Binder recognition at an aromatic patch of a pentapeptide repeat protein

A tryptophan sat at the centre of this site, in a loop that also carried a histidine and a phenylalanine. A short helix and a tail rich in aromatic and acidic residues completed the surface. The target was a pentapeptide repeat-containing protein from Paenibacillus, possibly a single domain of it, and the binder was a helical miniprotein of 63 residues. All complexes were modelled, and every outcome is a prediction drawn from those models.

Target sequence: MLQDKEITVNELLGYIRSGQKNFCRIEVLDIGEVKGEVCDDIVFKECGMAVDFSGSSFRNAKFIDCNIKTCSFKNTDLTNAEFIGNGVCSVEFYNAQIEGILFQNNYWHGFELTQEDIMRMVREEFYVE

Starting binder sequence: SEEKINKAVDDTADLIKELLNAKSPKERERYAKELYFVFILMAERPDSKEMAEKLIEKVEEMQ

Modelled complex:
Amino acid sequence: MLQDKEITVNELLGYIRSGQKNFCRIEVLDIGEVKGEVCDDIVFKECGMAVDFSGSSFRNAKFIDCNIKTCSFKNTDLTNAEFIGNGVCSVEFYNAQIEGILFQNNYWHGFELTQEDIMRMVREEFYVE
Amino acid sequence: SEEKINKAVDDTADLIKELLNAKSPKERERYAKELYFVFILMAERPDSKEMAEKLIEKVEEMQ
Repeated sequence: MLQDKEITVNELLGYIRSGQKNFCRIEVLDIGEVKGEVCDDIVFKECGMAVDFSGSSFRNAKFIDCNIKTCSFKNTDLTNAEFIGNGVCSVEFYNAQIEGILFQNNYWHGFELTQEDIMRMVREEFYVE
Repeated sequence: SEEKINKAVDDTADLIKELLNAKSPKERERYAKELYFVFILMAERPDSKEMAEKLIEKVEEMQ
């Protein structure tokens, strides 16, 4: 378990690639990319980050009590992922696979997103490259 | 609850500020689309009228 650290996105990528699964009270200080990576079964608890995860896999992953404002999950596999108690302002979910997703107590610009809302949100591309 | 209403109003006002201060046309379009989605969410809530009234007050205070 990695905990109580401030790290960079490059360090985060290194931890993920080394097989680290559990991150607790980790602050990712810079903005960056973790694209096309296998992040299955990863757990972020009480973490903060602004990372572009586009194209990555997060099957069975958990985001618990995190501030992930401005992260992107475009084109990700979120099958059976859990997002519980997160700040998700300006988070992109466009074209994510959300079969079996548990999405509870997540706030997007002050609104708690329902299951219907996340199903709608995967169709919305807010930032078009 | 009043706490939830106030948070929604405050965070929506912050999004409006982001739109007004957007650094590029692409960011401006992003925030405009997000704001549109906020209004869809707001319209579906039973307390939407109160939220809208408080948001108008917040926007007036920006001037």

Below, residues numbered up to 63 belong to the binder, and all those with higher numbers belong to the target. The binder laid its second helix across Trp108, Phe111 and Phe126, while its first helix ran beside His109 and Gly110. Each design was made from, and compared with, the best one so far, called the parent.

Asp11Gly + Arg45Val increased predicted affinity. Asp11, in the first helix, had rested on His109 and Gly110 and hydrogen-bonded to the Gly110 backbone, whereas glycine only grazed them. Valine at loop position 45 gave up the arginine's contact with Phe111. A new salt bridge from Lys4 to Glu112 may have compensated, but the contacts did not clearly explain the gain. This design became the parent.

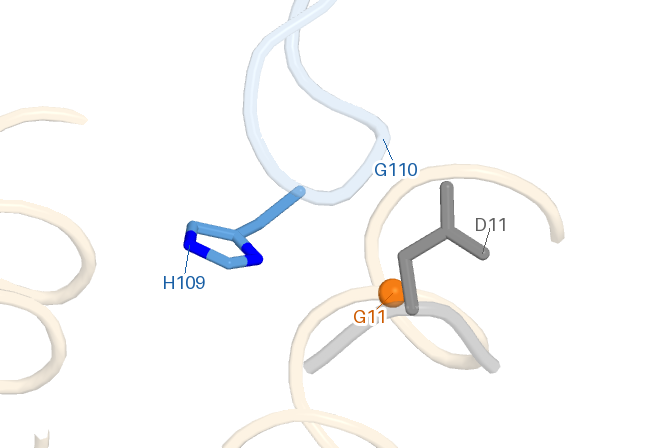
Asp11Gly beside target His109 and Gly110, with the old side chain in gray, the new one in orange and target residues in blue. The close-ups each come from a single predicted structure, whose polar contacts are dashed; a bond that most other predictions lack is treated as absent in the text.

With Glu27Phe + Glu34Leu + Met42Val, predicted affinity fell sharply, and no reliable complex emerged. Of these second-helix residues, Glu27 had made no lasting contact and Met42 had leaned on Phe111. Glu34 had hydrogen-bonded to Ser90 and His109 while lying against Trp108 and Phe126. Leucine cannot form such bonds, a plausible cause of the loss.

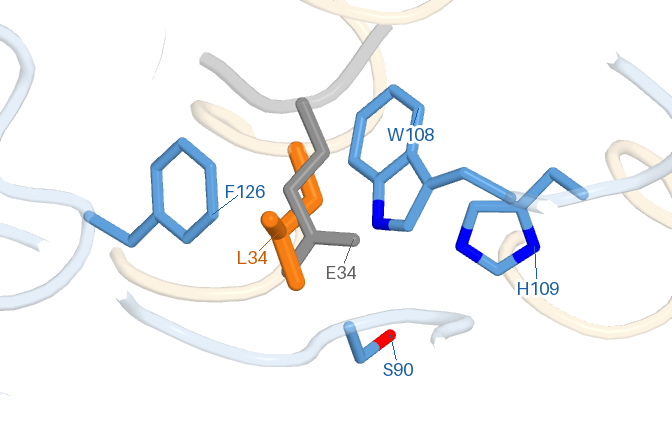
Glu34Leu with target Ser90, Trp108, His109 and Phe126.

Ala8Ile + Arg30Gln + Val38Asn raised predicted affinity. Isoleucine offered Phe111 a larger nonpolar surface from the first helix. Gln30 stayed against Phe126 and Tyr127, though without the arginine's bond to the Ser90 backbone. Where Val38 had merely packed, asparagine hydrogen-bonded to Trp108 and the His109 backbone and still touched Phe111. Satisfying those polar groups may have outweighed the loss of the Lys4 salt bridge and some packing by Leu41 and Met51. All three changes were carried forward.

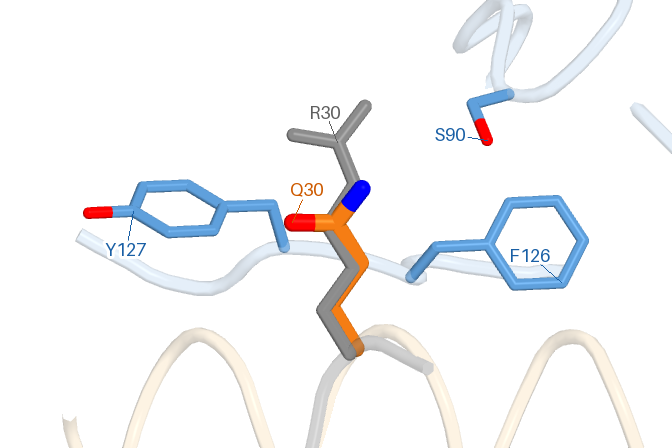
Arg30Gln with target Ser90, Phe126 and Tyr127.

Ile8Ala + Glu34Asp + Phe37Gln caused a large decrease in predicted affinity. Ala8 still met Phe111 and made a backbone bond to Gly110, and Asp34 kept the bonds to Ser90 and His109 while adding one to Tyr127. Phe37, midway along the second helix, had lain among Trp108, Arg120, Met121, Glu124 and Phe126. Glutamine lost Arg120, Met121 and Glu124 and bonded to the tail's backbone, while Lys26, Gln30 and Lys33 shed contacts with the tail. The new hydrogen bonds apparently could not replace the packing.

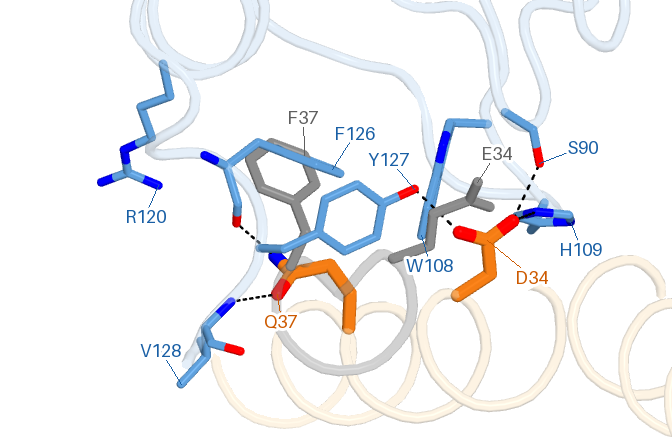
Phe37Gln and Glu34Asp with target Ser90, Trp108, His109, Arg120 and the tail from Phe126 to Val128.

Predicted affinity also dropped steeply with Ile8Val + Leu15Tyr + Lys33Arg. Val8 stayed on Phe111, and Arg33 preserved the lysine's bond to the Glu125 backbone while reaching Val128. Tyr15, in the first helix, left the leucine's place on His109 for Ser90 and Trp108. Both Glu34 and Asn38 lost their bonds to His109, suggesting that the bulkier ring had disturbed the polar centre of the interface.

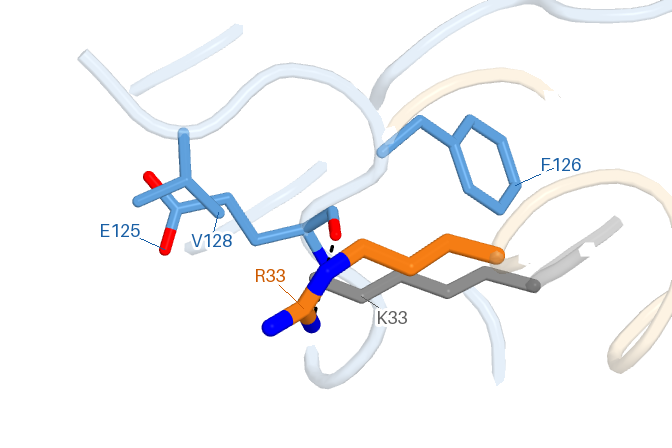
Lys33Arg with target Glu125, Phe126 and Val128.

Tyr36Ala + Val45Arg + Asp47Glu brought an increase in predicted affinity. The restored Arg45 lay against Phe111, which valine had scarcely reached, as suits a long side chain able to stretch from the loop to an aromatic ring. Positions 36 and 47 had no lasting target contact before or after, although indirect effects could not be excluded. This became the new parent.

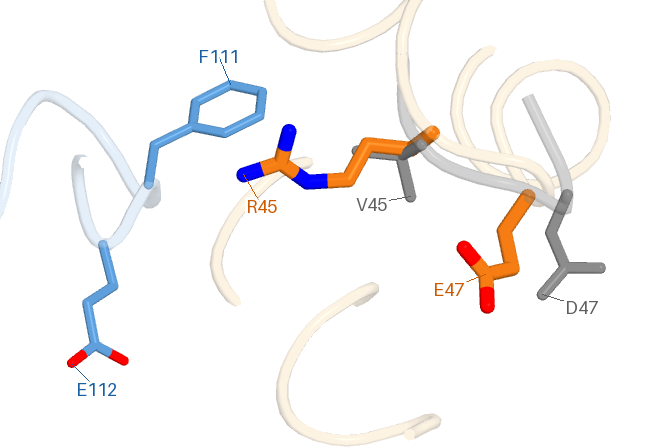
Val45Arg and Asp47Glu with target Phe111 and Glu112.

Ile8Ser + Phe37Val lowered predicted affinity greatly. Ser8 remained by Phe111 and bonded to the Gly110 backbone. Val37 retained Trp108 and Phe126 but no longer reached Arg120, Met121 or Glu124, and Lys26 and Gln30 came away from the tail. Valine was probably too small for the space the ring had filled, though, as with glutamine, Ile8 had been removed at the same time.

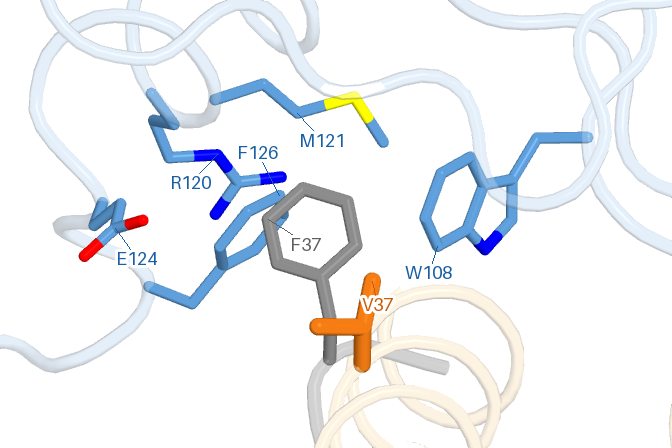
Phe37Val with target Trp108, Arg120, Met121, Glu124 and Phe126.

After Lys33Met + Asn38Val + Glu44Tyr, predicted affinity was far lower and the binder's placement was uncertain. In the parent, Lys33 had bonded to the Glu125 backbone, Asn38 to Trp108 and the His109 backbone, and Glu44 had formed a salt bridge with Arg120. Stripping these polar groups from along the second helix may have left too little to hold it in register.

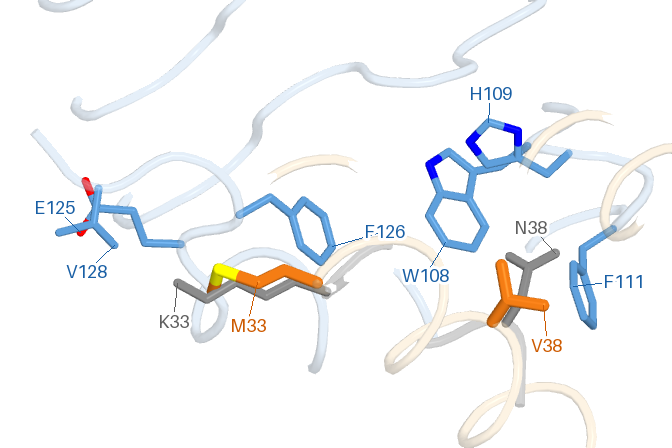
Asn38Val and Lys33Met with target Trp108, His109, Phe111, Glu125, Phe126 and Val128.

A large decrease in predicted affinity followed Ile8Leu + Gln30Arg + Asn38Thr. Leu8 covered Gly110 as well as Phe111, and Arg30 regained its bond to the Ser90 backbone. Thr38 touched Trp108 and Phe111 but made none of the asparagine's hydrogen bonds. A branched side chain with a hydroxyl thus seemed a poor substitute for the amide.

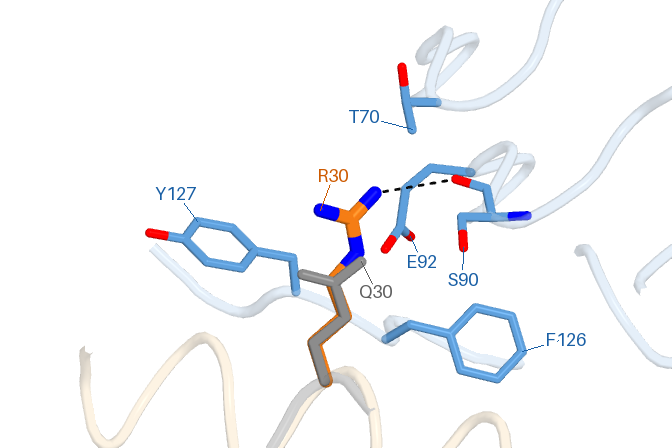
Gln30Arg with target Thr70, Ser90, Glu92, Phe126 and Tyr127.

Tyr31Trp + Glu34Arg + Arg45Tyr cut predicted affinity severely and gave no dependable model. Tyr31 had only brushed Ser90, and Arg45 had rested on Phe111. Arginine at 34 put a long, positive hydrogen-bond donor where a carboxylate had engaged Ser90 and His109, a likely mismatch.

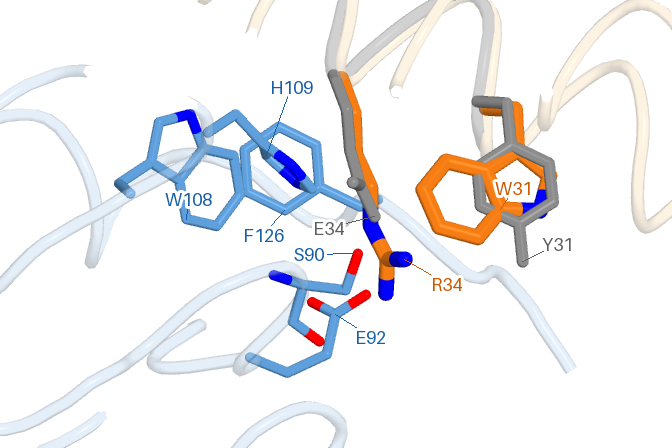
Glu34Arg and Tyr31Trp, laid onto the parent's pose, with target Ser90, Glu92, Trp108, His109 and Phe126.

For Leu15Lys + Glu27Arg + Glu34Lys, predicted affinity decreased just as decisively, again without a well-defined complex. Glu27 had been marginal, at the edge of Tyr127. The other two changes replaced a nonpolar neighbour and an acidic partner of His109 with positive charges, which the histidine probably accommodated badly.

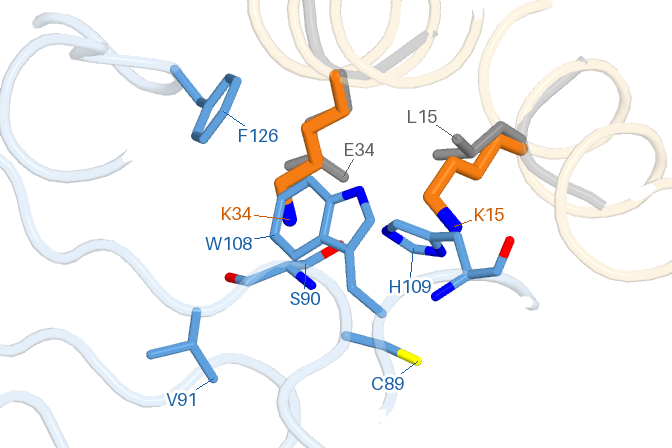
Glu34Lys and Leu15Lys, laid onto the parent's pose, with target Cys89 to Val91, Trp108, His109 and Phe126.

Gln30Phe + Lys33Glu + Leu41Arg led to much lower predicted affinity and an unresolved binding mode. Gln30 and Lys33 had held the tail, and Leu41 had met Phe111 near the end of the second helix. Glu33 would face an already acidic tail without the lysine's donor group, and Arg41 would bring charge to a nonpolar contact. Either could have been costly.

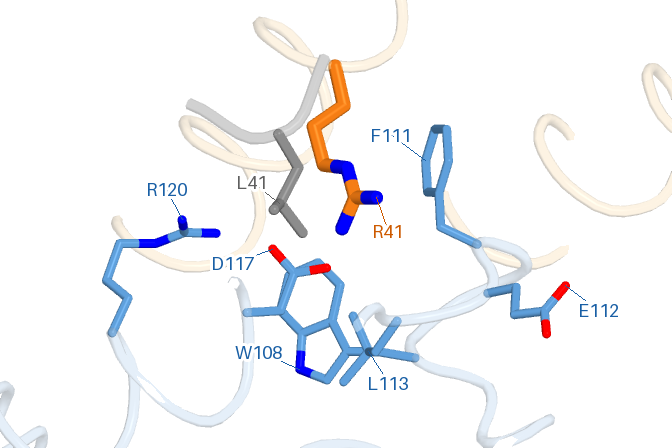
Leu41Arg with target Trp108, Phe111 to Leu113, Asp117 and Arg120.

Predicted affinity declined heavily with Lys7Thr + Glu34Trp + Asn38Gln. Thr7 settled on Gly110, which the lysine had hardly touched, and Gln38 reproduced the asparagine's hydrogen bonds. Trp34 kept only the contact with Trp108, forfeiting Ser90, His109 and Phe126, while Phe37 slipped off Glu124. Because the bonds at 38 survived, position 34 was the likeliest source of the decrease.

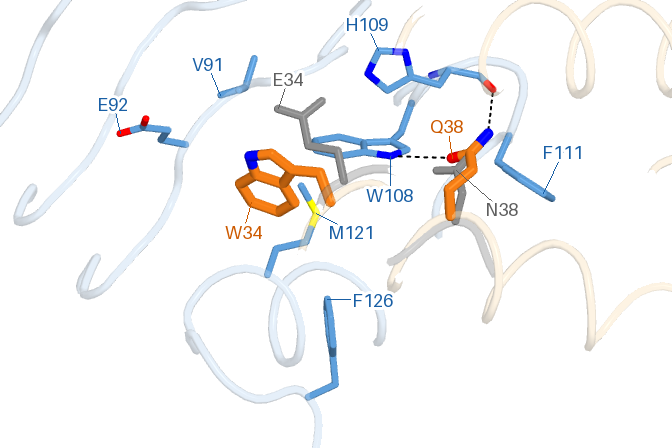
Glu34Trp and Asn38Gln with target Val91, Glu92, Trp108, His109, Phe111, Met121 and Phe126.

Glu34Lys + Leu41Trp reduced predicted affinity by a wide margin, leaving no trustworthy placement. Lysine again removed the carboxylate that had bonded to Ser90 and His109, and tryptophan may have been too bulky for the leucine's place against Phe111.

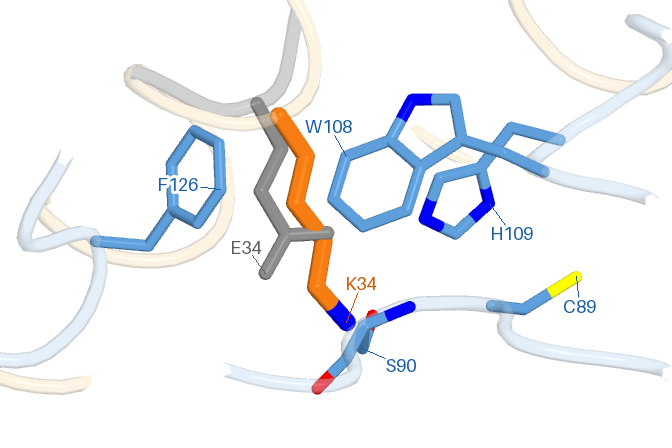
Glu34Lys, laid onto the parent's pose, with target Cys89, Ser90, Trp108, His109 and Phe126.

With Leu15Phe + Glu34Leu + Leu41Glu, predicted affinity plunged and the model did not settle on an interface. The changes enlarged the residue against His109, took away the hydrogen-bonding group at 34 and set a charge beside Phe111. Each could have mismatched its former partner, and their effects could not be separated.

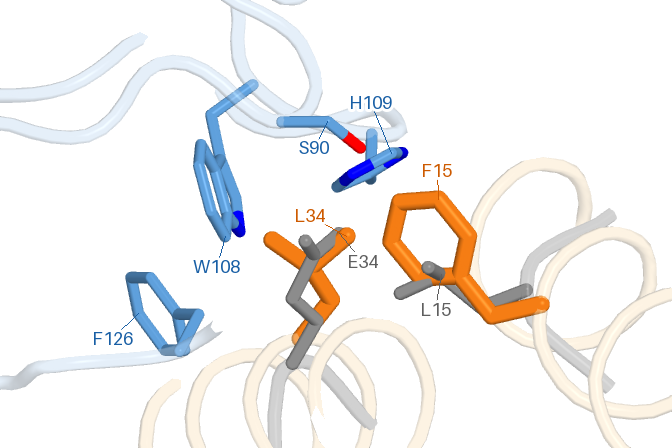
Glu34Leu and Leu15Phe, laid onto the parent's pose, with target Ser90, Trp108, His109 and Phe126.

Leu20Met + Ser24Ala + Ala36Arg decreased predicted affinity. Positions 20 and 24, in the first helix and the following loop, stayed clear of the target. Arg36 formed a salt bridge with Glu124 where alanine had made no contact, and Lys26, Leu41 and Glu44 also gained interactions. These contacts did not account for the decrease, and the parent was retained.

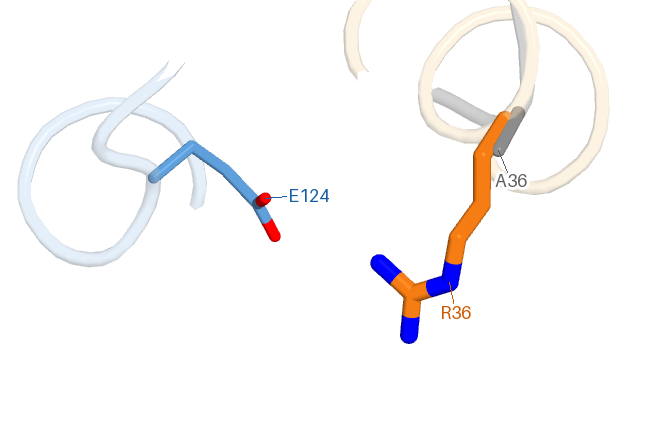
Ala36Arg with target Glu124.

The best design was therefore the one produced by Tyr36Ala + Val45Arg + Asp47Glu. It differed from the start by Ala8Ile + Asp11Gly + Arg30Gln + Tyr36Ala + Val38Asn + Asp47Glu, with far higher predicted affinity and a confidently modelled interface.

Final binder sequence: SEEKINKIVDGTADLIKELLNAKSPKEREQYAKELAFNFILMAERPESKEMAEKLIEKVEEMQ

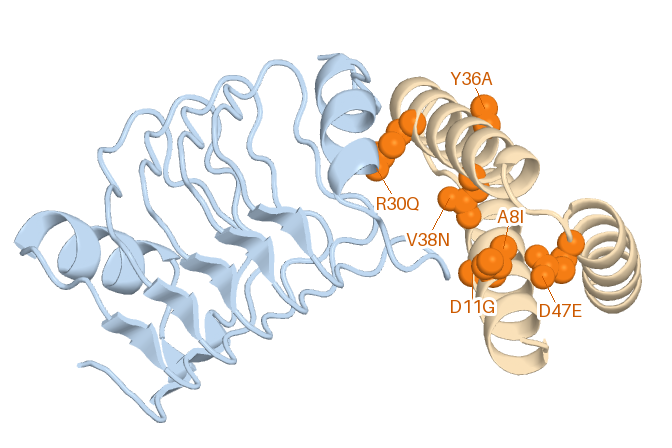
The whole final complex, with the target in pale blue, the binder in pale orange and side chains that differ from the start as orange spheres.

The predictions favored a second helix with three central features: glutamate at 34 for Ser90 and His109, an aromatic ring at 37 between Trp108, Met121 and Phe126, and an amide at 38 for Trp108 and the His109 backbone. Around these, they favored Ile8, Leu41 and Arg45 against Phe111, Leu15 against His109, Lys26, Gln30 and Lys33 along the tail, and Glu44 opposite Arg120. They disfavored designs that replaced Glu34, shrank Phe37, removed the amide at 38, or put charge or extra bulk at 15 or 41, and added peripheral contacts did not ensure a gain. Since changes always came in groups, each positional preference remained an inference.